# Changing an antibody Fv against a ComGF family competence protein

Target, a ComGF family competence protein from Psychrobacillus: MVLIMWSLYTTEKKVTDPQEVEWGLFIQYVEAYLNNVDSIMVQKSQPGIRFIKEGEEFDVEYASNVIRKQKNRLGNEPLLLNVQALKVSMEGQNITFFVTFFNGQQKEHTMYVTYSK

Starting Fv, numbered sequentially along each chain: VH: EVQLVQSGAEVKKPGESLRISCKGSGYTFKHNYIEWVRQMPGKGLEWMGDIYPSLSEINYSPSFQGHVTISADKSISTAYLQWSSLKASDTAMYYCARGRDGDPHILAYWGQGTLVTVSS VL: DIVMTQTPLSLPVTPGEPASISCKSSQSLLDSNYGKDMLTWYLQKPGQSPQLLIYWASKRLSGVPDRFSGSGSGTDFTLKISRVEAEDVGVYYCQNNLGVTYTFGQGTKLEIK

Structure prediction before any mutation:
């Protein structure tokens, strides 16, 4: 009984884990924005990035337990929920996001930035 | 080429106002922080604060908060450092600086400096 | 604010000899998630503006001679010059670049004796 339930739980978690899905969608979303940017930087005052795309300023940053996006410092589009901490670093054209969720899980992803010609 | 060109040397008396400038070229000025750094005669470097011109985001060092005003005019790609009433202790070299591409924390570009002398 | 303390404050060196400069911070500059120390070294040559040498404690800026090396982590950092040349004279500053408030060390004046 316990071994069967444990196996089913493990299999379901691997295939349908909501946090893995949310993480994947978040990464795909951010990566789509990092193609052909005019410029990008790590933020100074809070964990995040600021980038210019087609003349518009975008912020992807930690705020109040989420990672959110703003356009020209307006709006509050949540991209990732239940975030305890975000760390961002940049080396060359590689941006790495380190995320700690409230359940203690940690996720890391390195994204490649391309610039407008 | 990224260049930061500062206004010329100033000789002032205590109590006078002053605004010095830093003009950025070779990059998109309004989308990059400009840092201000003081160097008193014979002393080391002191970070004063910065501005992100597009959004007018300003940070001050606690030591300089309320003693200087940082501003910018993005239409002419120029940042400013301003005193309403100079003191003899404001005599120093003042630098503007900009971070490297992608990381504003790492100051890769520096202006030539503006010497401010405040004496009676 | 993070206090940055450099030693020595004055460093007379014979040309061709090594030099070593210490920088200590009042709190850790390590980004534990990425393993990078947020510590930068500058050189200010006589009569010039500061110039960037090393960032992330040990990464040389392109064009900086390989006789310059940075090391250390956490709160203790070292800049080394394997063979001092006349063009290396000036004042060396460490800087914390953690967060929004930056602080510099007092500077180390390197001189040819």
């Amino acid at each position: 009984m316990v071994l069967i339930m444990w196996s089913l739980y493990t299999t379901e978690k691997k295939v349908t884990d909501p946090q893995e899905v949310e993480w994947g969608l978040f990464i795909q979303y951010v990566e789509a924005y990092l193609n052909n940017v005019d410029s990008i930087m790590v933020q100074k005052s809070q964990p995040g990035i600021r980038f210019i795309k087609e003349g518009e300023e975008f912020d992807v940053e930690y705020a109040s337990n989420v990672i959110r996006k703003q356009k020209n410092r307006l709006g509050n589009e949540p991209l990732l929920l239940n975030v305890q901490a975000l760390k961002v670093s940049m080396e060359g054209q590689n941006i790495t996001f380190f995320v700690t969720f409230f359940n203690g899980q940690q996720k890391e992803h390195t994204m490649y930035v391309t610039y407008s010609k | 080429e990224v260049q930061l060109v500062q206004s010329g040397a100033e000789v002032k008396k205590p109590g006078e106002s002053l605004r010095i400038s830093c003009k950025g070229s070779g990059y998109t000025f309004k989308h990059n922080y400009i840092e201000w750094v003081r160097q008193m005669p014979g002393k080391g470097l002191e970070w004063m604060g910065d501005i992100y011109p597009s959004l007018s985001e300003i940070n001050y060092s606690p030591s300089f908060q309320g003693h200087v005003t940082i501003s910018a005019d993005k239409s002419i790609s120029t940042a400013y450092l301003q005193w309403s009433s100079l003191k003899a202790s404001d005599t120093a070299m003042y630098y503007c600086a900009r971070g490297r591409d992608g990381d504003p924390h790492i100051l890769a570009y520096w202006g030539q400096g503006t010497l401010v002398t405040v004496s009676s | 604010d993070i206090v940055m303390t450099q030693t020595p404050l004055s460093l007379p060196v014979t040309p061709g000899e090594p030099a070593s400069i210490s920088c200590k911070s009042s709190q850790s500059l390590l980004d534990s998630n990425y393993g990078k120390d947020m510590l930068t070294w500058y050189l200010q040559k006589p009569g010039q503006s500061p110039q960037l040498l090393i960032y992330w404690a040990s990464k040389r800026l392109s064009g900086v001679p390989d006789r310059f090396s940075g090391s250390g982590s956490g709160t203790d950092f070292t800049l080394k010059i394997s063979r001092v040349e006349a063009e290396d004279v000036g004042v060396y500053y460490c800087q914390n670049n953690l967060g929004v408030t930056y602080t510099f060390g007092q500077g180390t004046k390197l001189e040819i004796k």

All structures and effects on binding below were a model's predictions, presumably reasonable guesses, and none was measured.

## Round 1: VH Y33F and L55Y

VH Tyr33, in CDR-H1, lay against target Met41 and Lys44, while VH Leu55, in CDR-H2, rested on target Glu57. With both changes made, recognition of the target was predicted to continue about unaltered, so the start remained the working design.

Phe33 kept both contacts, suggesting that the hydroxyl was dispensable. Tyr55 reached target Arg50, Glu57, Asn72 and Arg73 and hydrogen-bonded to Asp59. VH Glu57 gained a hydrogen bond to target Ser45, but VH Tyr52 and Asp103 lost packing, perhaps cancelling the gains.

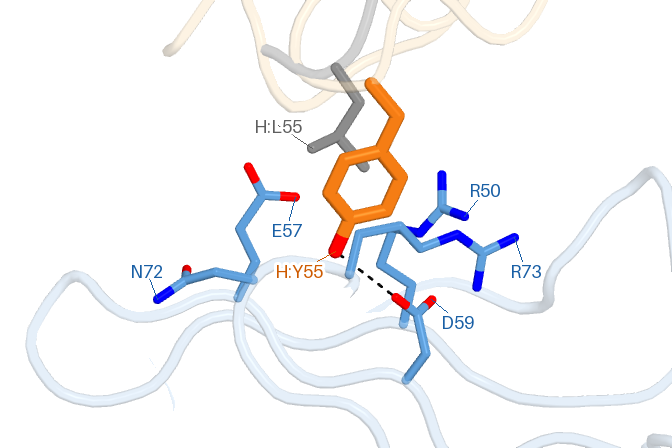
VH L55Y beside target Arg50, Glu57, Asp59, Asn72 and Arg73, with the old side chain gray, the new one orange and target residues blue. Throughout, dashed lines are the polar contacts of just the one model drawn; some don't hold up in repeat predictions, and the text doesn't count them.

## Round 2: VH E35P

VH Glu35, in CDR-H1, formed a salt bridge with target Lys44. The read on E35P was a probable large loss in affinity, and it was dropped.

The model could not place the variant reliably. Proline removed one of two acids pairing with Lys44, the other being VH Asp50, and may also have distorted the backbone.

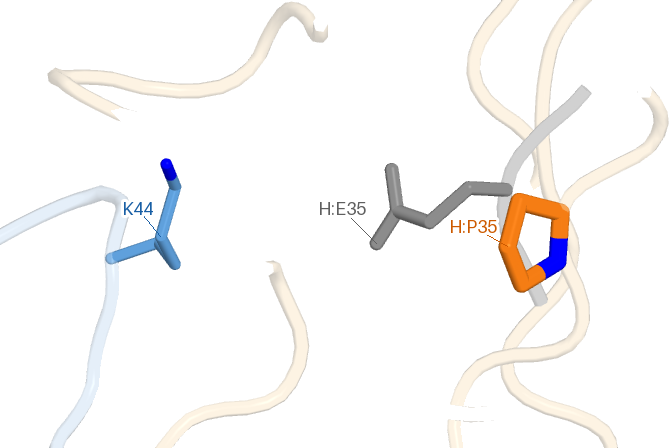
VH E35P with target Lys44.

## Round 3: VH S54R

VH Ser54, in CDR-H2, hydrogen-bonded to target Glu57. Against the target, S54R made for an essentially unchanged binder in the prediction, and it was not adopted.

Arg54 formed a salt bridge with target Glu57, hydrogen-bonded to the Gly55 backbone and leaned on Ile52. VH His31 picked up target Ser39. Possibly offsetting this, VH Leu55 left target Glu57 and VL Lys36 lost its salt bridge with target Glu91.

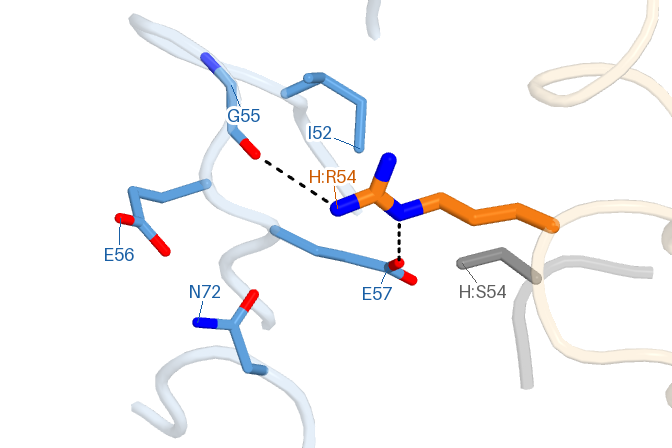
VH S54R with target Ile52, Gly55, Glu56, Glu57 and Asn72.

## Round 4: VL V100P

VL Val100, in CDR-L3, sat against target Lys44 and Ser45. In the V100P mutant, predicted binding was sharply diminished, so valine stayed.

No dependable pose emerged. Proline may have bent the loop or failed to reproduce valine's branched surface beside Lys44.

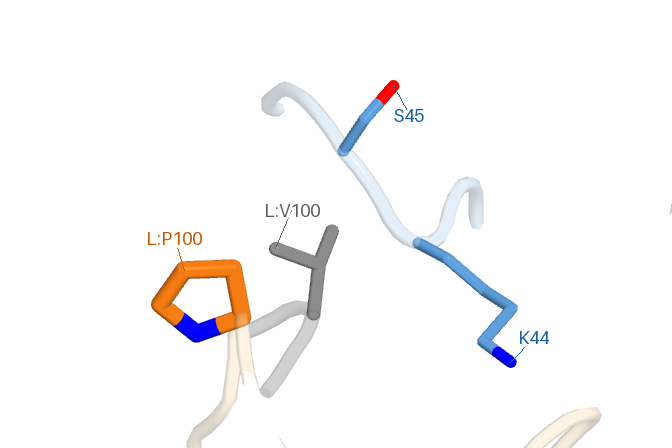
VL V100P, overlaid on the earlier design's pose, with target Lys44 and Ser45.

## Round 5: VH H105V

VH His105, in CDR-H3, pressed against target Lys44. With H105V, recognition was predicted to deteriorate severely, and the change was discarded.

The binding position became uncertain. Histidine's compact, polar ring probably fitted beside the lysine in a way that valine could not.

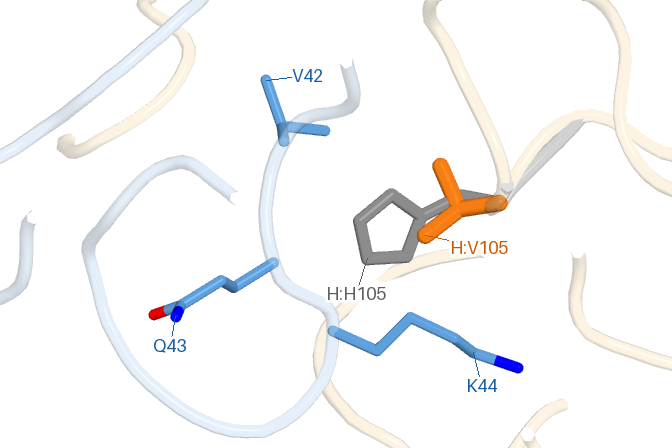
VH H105V, overlaid on the earlier design's pose, with target Val42, Gln43 and Lys44.

## Round 6: VH Y33R and E57T

VH Tyr33 covered target Met41 and Lys44, and VH Glu57, in CDR-H2, formed salt bridges with target Arg50 and Arg73. The read on this pair was a probable steep fall in affinity, and neither was kept.

The model settled on no trustworthy complex. Arg33 would have replaced an aromatic ring with positive charge near Lys44, while Thr57 removed the arginines' acidic partner. Either could have been responsible.

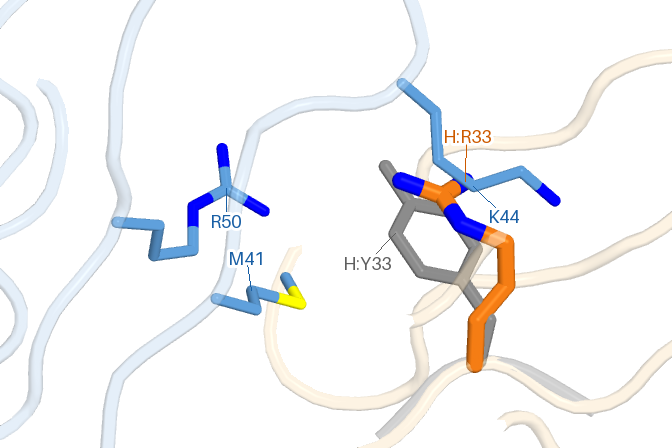
VH Y33R, overlaid on the earlier design's pose, with target Met41, Lys44 and Arg50.

## Round 7: VH D103S and VL V100A

VH Asp103, in CDR-H3, touched target Val42, and VL Val100 touched target Lys44 and Ser45. Together the changes made for a much worse predicted binder and were set aside.

The pose was unreliable. Both side chains had shrunk, plausibly loosening the fit along target Val42 to Ser45, but their effects could not be separated.

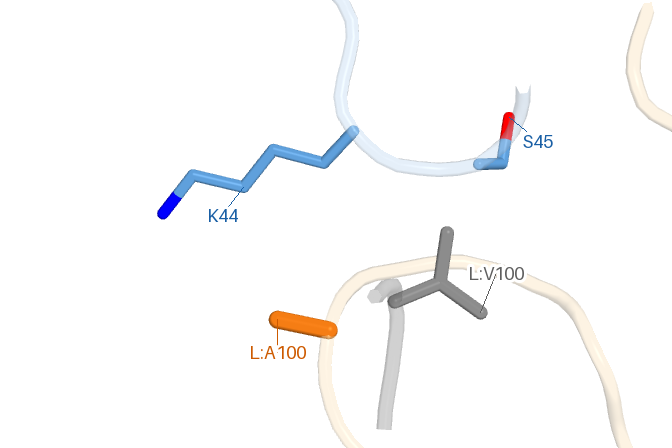
VL V100A with target Lys44 and Ser45.

## Round 8: VH H31Y and S54R

VH His31, in CDR-H1, lay on target Ile52 and Glu57, and VH Ser54 hydrogen-bonded to that same glutamate. In the double mutant, predicted binding was enhanced, and it became the working design.

Tyr31 rested on target Ser39 and Ile52. Arg54 paired with target Glu57 and hydrogen-bonded to Asn72 and the Gly55 backbone. The VH Leu55 and VL Lys36 contacts lost in round 3 were lost again. Since S54R alone had been neutral, the gain probably came from tyrosine's larger ring covering the target's strands, alone or in cooperation with Arg54.

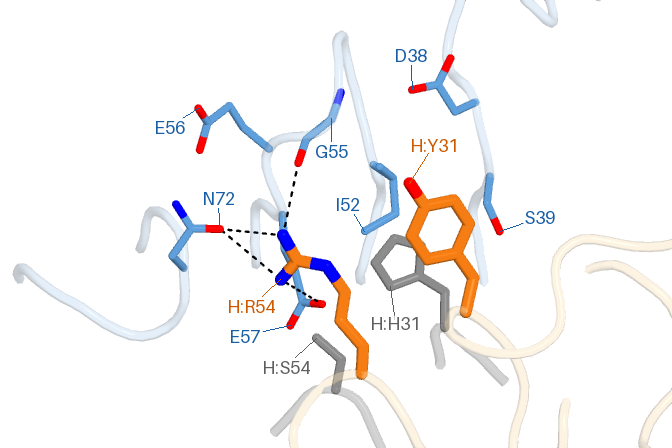
VH H31Y and S54R with target Asp38, Ser39, Ile52, Gly55, Glu56, Glu57 and Asn72.

## Round 9: VH H105Y and VL K59N

VH His105 now both touched target Lys44 and hydrogen-bonded to its backbone. VL Lys59, in CDR-L2, formed a salt bridge with target Glu91. With both replaced, recognition was expected to deteriorate greatly, and the working design stood.

Neither new residue held a consistent contact, and VH Asp103 came off target Val42. As with round 5, the result fitted a need for histidine's particular size and hydrogen bonding, although the lost salt bridge could also have explained it.

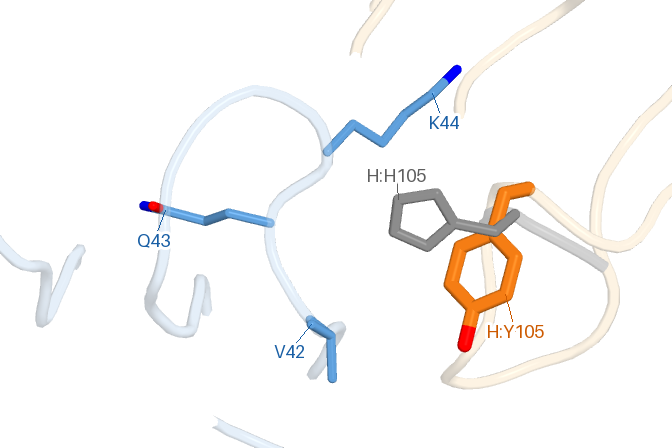
VH H105Y with target Val42, Gln43 and Lys44.

## Round 10: VH L55R

In the working design, VH Leu55 rested on target Arg73. The read on L55R was a probable gain in affinity, and it was carried forward.

Arg55 kept that contact, added a salt bridge with target Glu57 and hydrogen-bonded to the Asn72 backbone. Tyrosine had also reached these residues in round 1, in a different background and without net benefit, so the charge pairing was the likelier advantage.

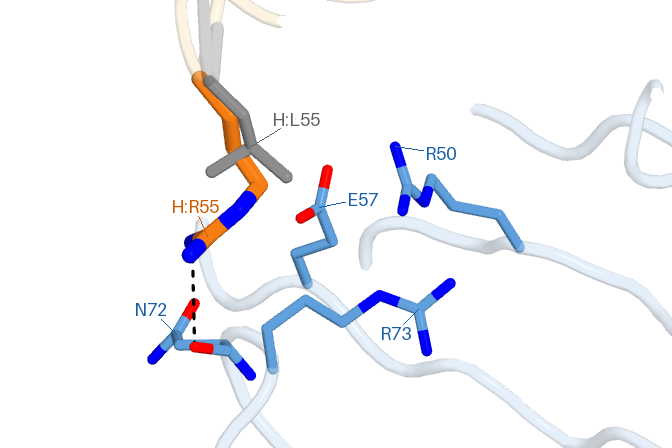
VH L55R with target Arg50, Glu57, Asn72 and Arg73.

## Round 11: VH D103K

VH Asp103 still lay against target Val42. D103K made for a far worse binder in the model and was rejected.

Lys103 only grazed target Met90 and Gly92. Target Lys44 lost its salt bridges with VH Glu35 and Asp50 and its packing with VH Tyr33, meeting VL Tyr34 and Asn97 instead. Aspartate may have helped hold CDR-H3 in the arrangement that seated Lys44, which would also fit round 7.

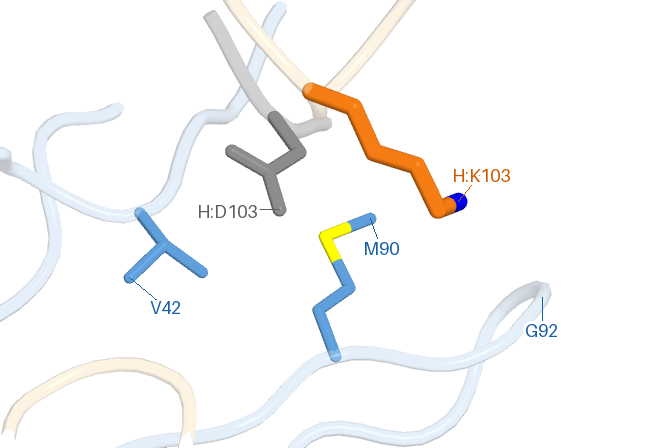
VH D103K with target Val42, Met90 and Gly92.

## Round 12: VL Y34Q

VL Tyr34, in CDR-L1, leaned on target Val88 and Ser89. In the Y34Q mutant, computed binding was enhanced, making it the working design.

Gln34 merely brushed target Val42, Lys87, Val88 and Ser89. VL Asn33 gained contact with target Gln46, while VL Tyr102 lost its packing on target Lys44. Glutamine's own contacts did not explain the gain; removing the bulky ring may have let the loop settle closer.

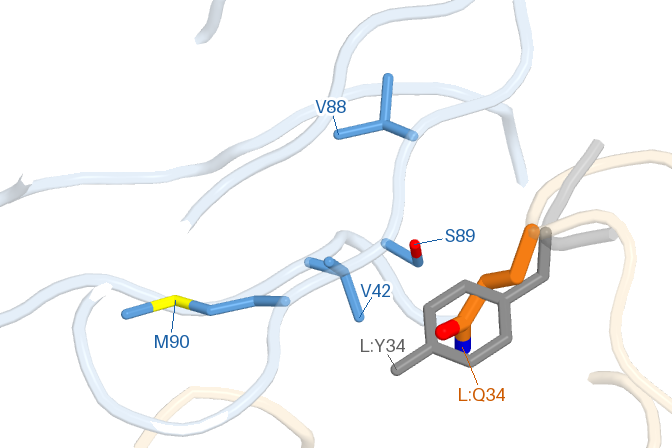
VL Y34Q with target Val42, Val88, Ser89 and Met90.

## Round 13: VH N32T

VH Asn32, in CDR-H1, made only glancing contact with target Ser39. With N32T, recognition was predicted to continue much as before, and asparagine was retained.

Thr32 had no persistent contact with the target. There was apparently little here to lose.

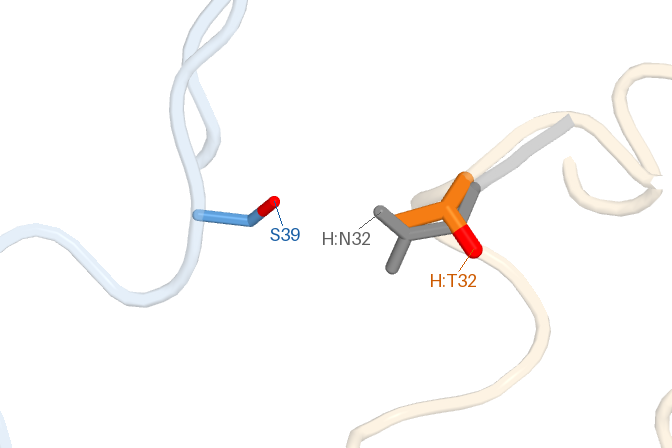
VH N32T with target Ser39.

## Round 14: VH Y52A

VH Tyr52, in CDR-H2, lay across target Met41, Arg50 and Glu57 and hydrogen-bonded to the last. The read on Y52A was a probable large loss in affinity, so tyrosine stayed.

Ala52 made no lasting contact. VH Arg54 lost its packing on target Glu57 and its hydrogen bond to Asn72, and VH Arg55 exchanged proximity to target Arg50 for proximity to Arg73. New contacts from VH Tyr31 to target Asp38 and from VH Glu57 to target Arg73 did not compensate. The ring probably both filled this space and organized its neighbors.

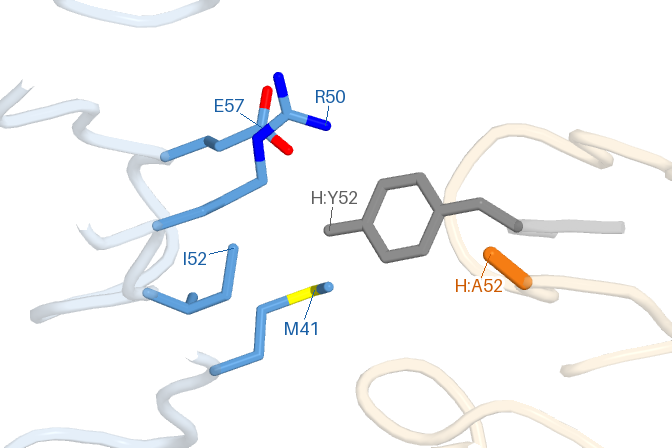
VH Y52A with target Met41, Arg50, Ile52 and Glu57.

## The final design

The best design overall came from round 12 and carried VH H31Y, S54R and L55R with VL Y34Q. It was predicted to bind far better than the start, with a confidently modelled interface.

Final sequence: VH: EVQLVQSGAEVKKPGESLRISCKGSGYTFKYNYIEWVRQMPGKGLEWMGDIYPRRSEINYSPSFQGHVTISADKSISTAYLQWSSLKASDTAMYYCARGRDGDPHILAYWGQGTLVTVSS VL: DIVMTQTPLSLPVTPGEPASISCKSSQSLLDSNQGKDMLTWYLQKPGQSPQLLIYWASKRLSGVPDRFSGSGSGTDFTLKISRVEAEDVGVYYCQNNLGVTYTFGQGTKLEIK

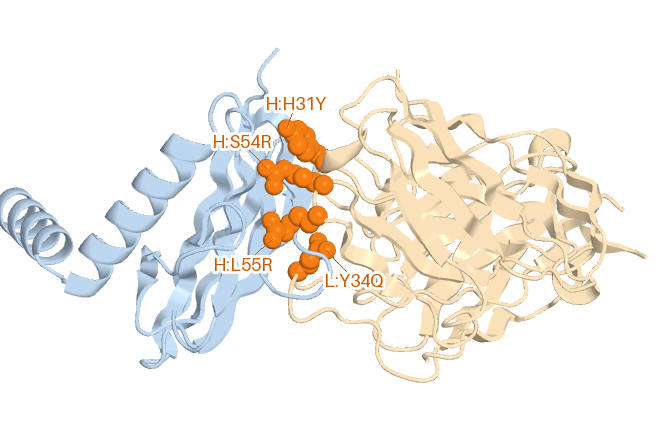
The final complex, with the target pale blue, the binder pale orange and side chains differing from the start as orange spheres.

## What the target wanted from a binder

The predictions favored enclosing target Lys44 with acids at VH 35 and 50, an aromatic ring at VH 33, histidine at VH 105, and VL Val100 and Tyr102. Alongside, VH Gly102, Asp103 and Pro104 held target Val42 through a backbone hydrogen bond and close packing.

Around target Glu57, they favored tyrosine at VH 52 and arginine at VH 55, despite nearby target Arg50, which paired with VH Glu57. Tyrosine at VH 31, accompanied by VH Arg54, suited target Ser39 and Ile52. Near target Val88, glutamine was preferred to tyrosine at VL 34, while VL Tyr55, Trp56 and Lys59 engaged target Glu91.

The predictions argued against prolines beside target Lys44, valine at VH 105, lysine at VH 103 and removal of the VH Tyr52 ring. Paired changes also cast doubt on giving up the salt bridges from VH Glu57 and VL Lys59. Extra contacts alone did not reliably raise predicted affinity.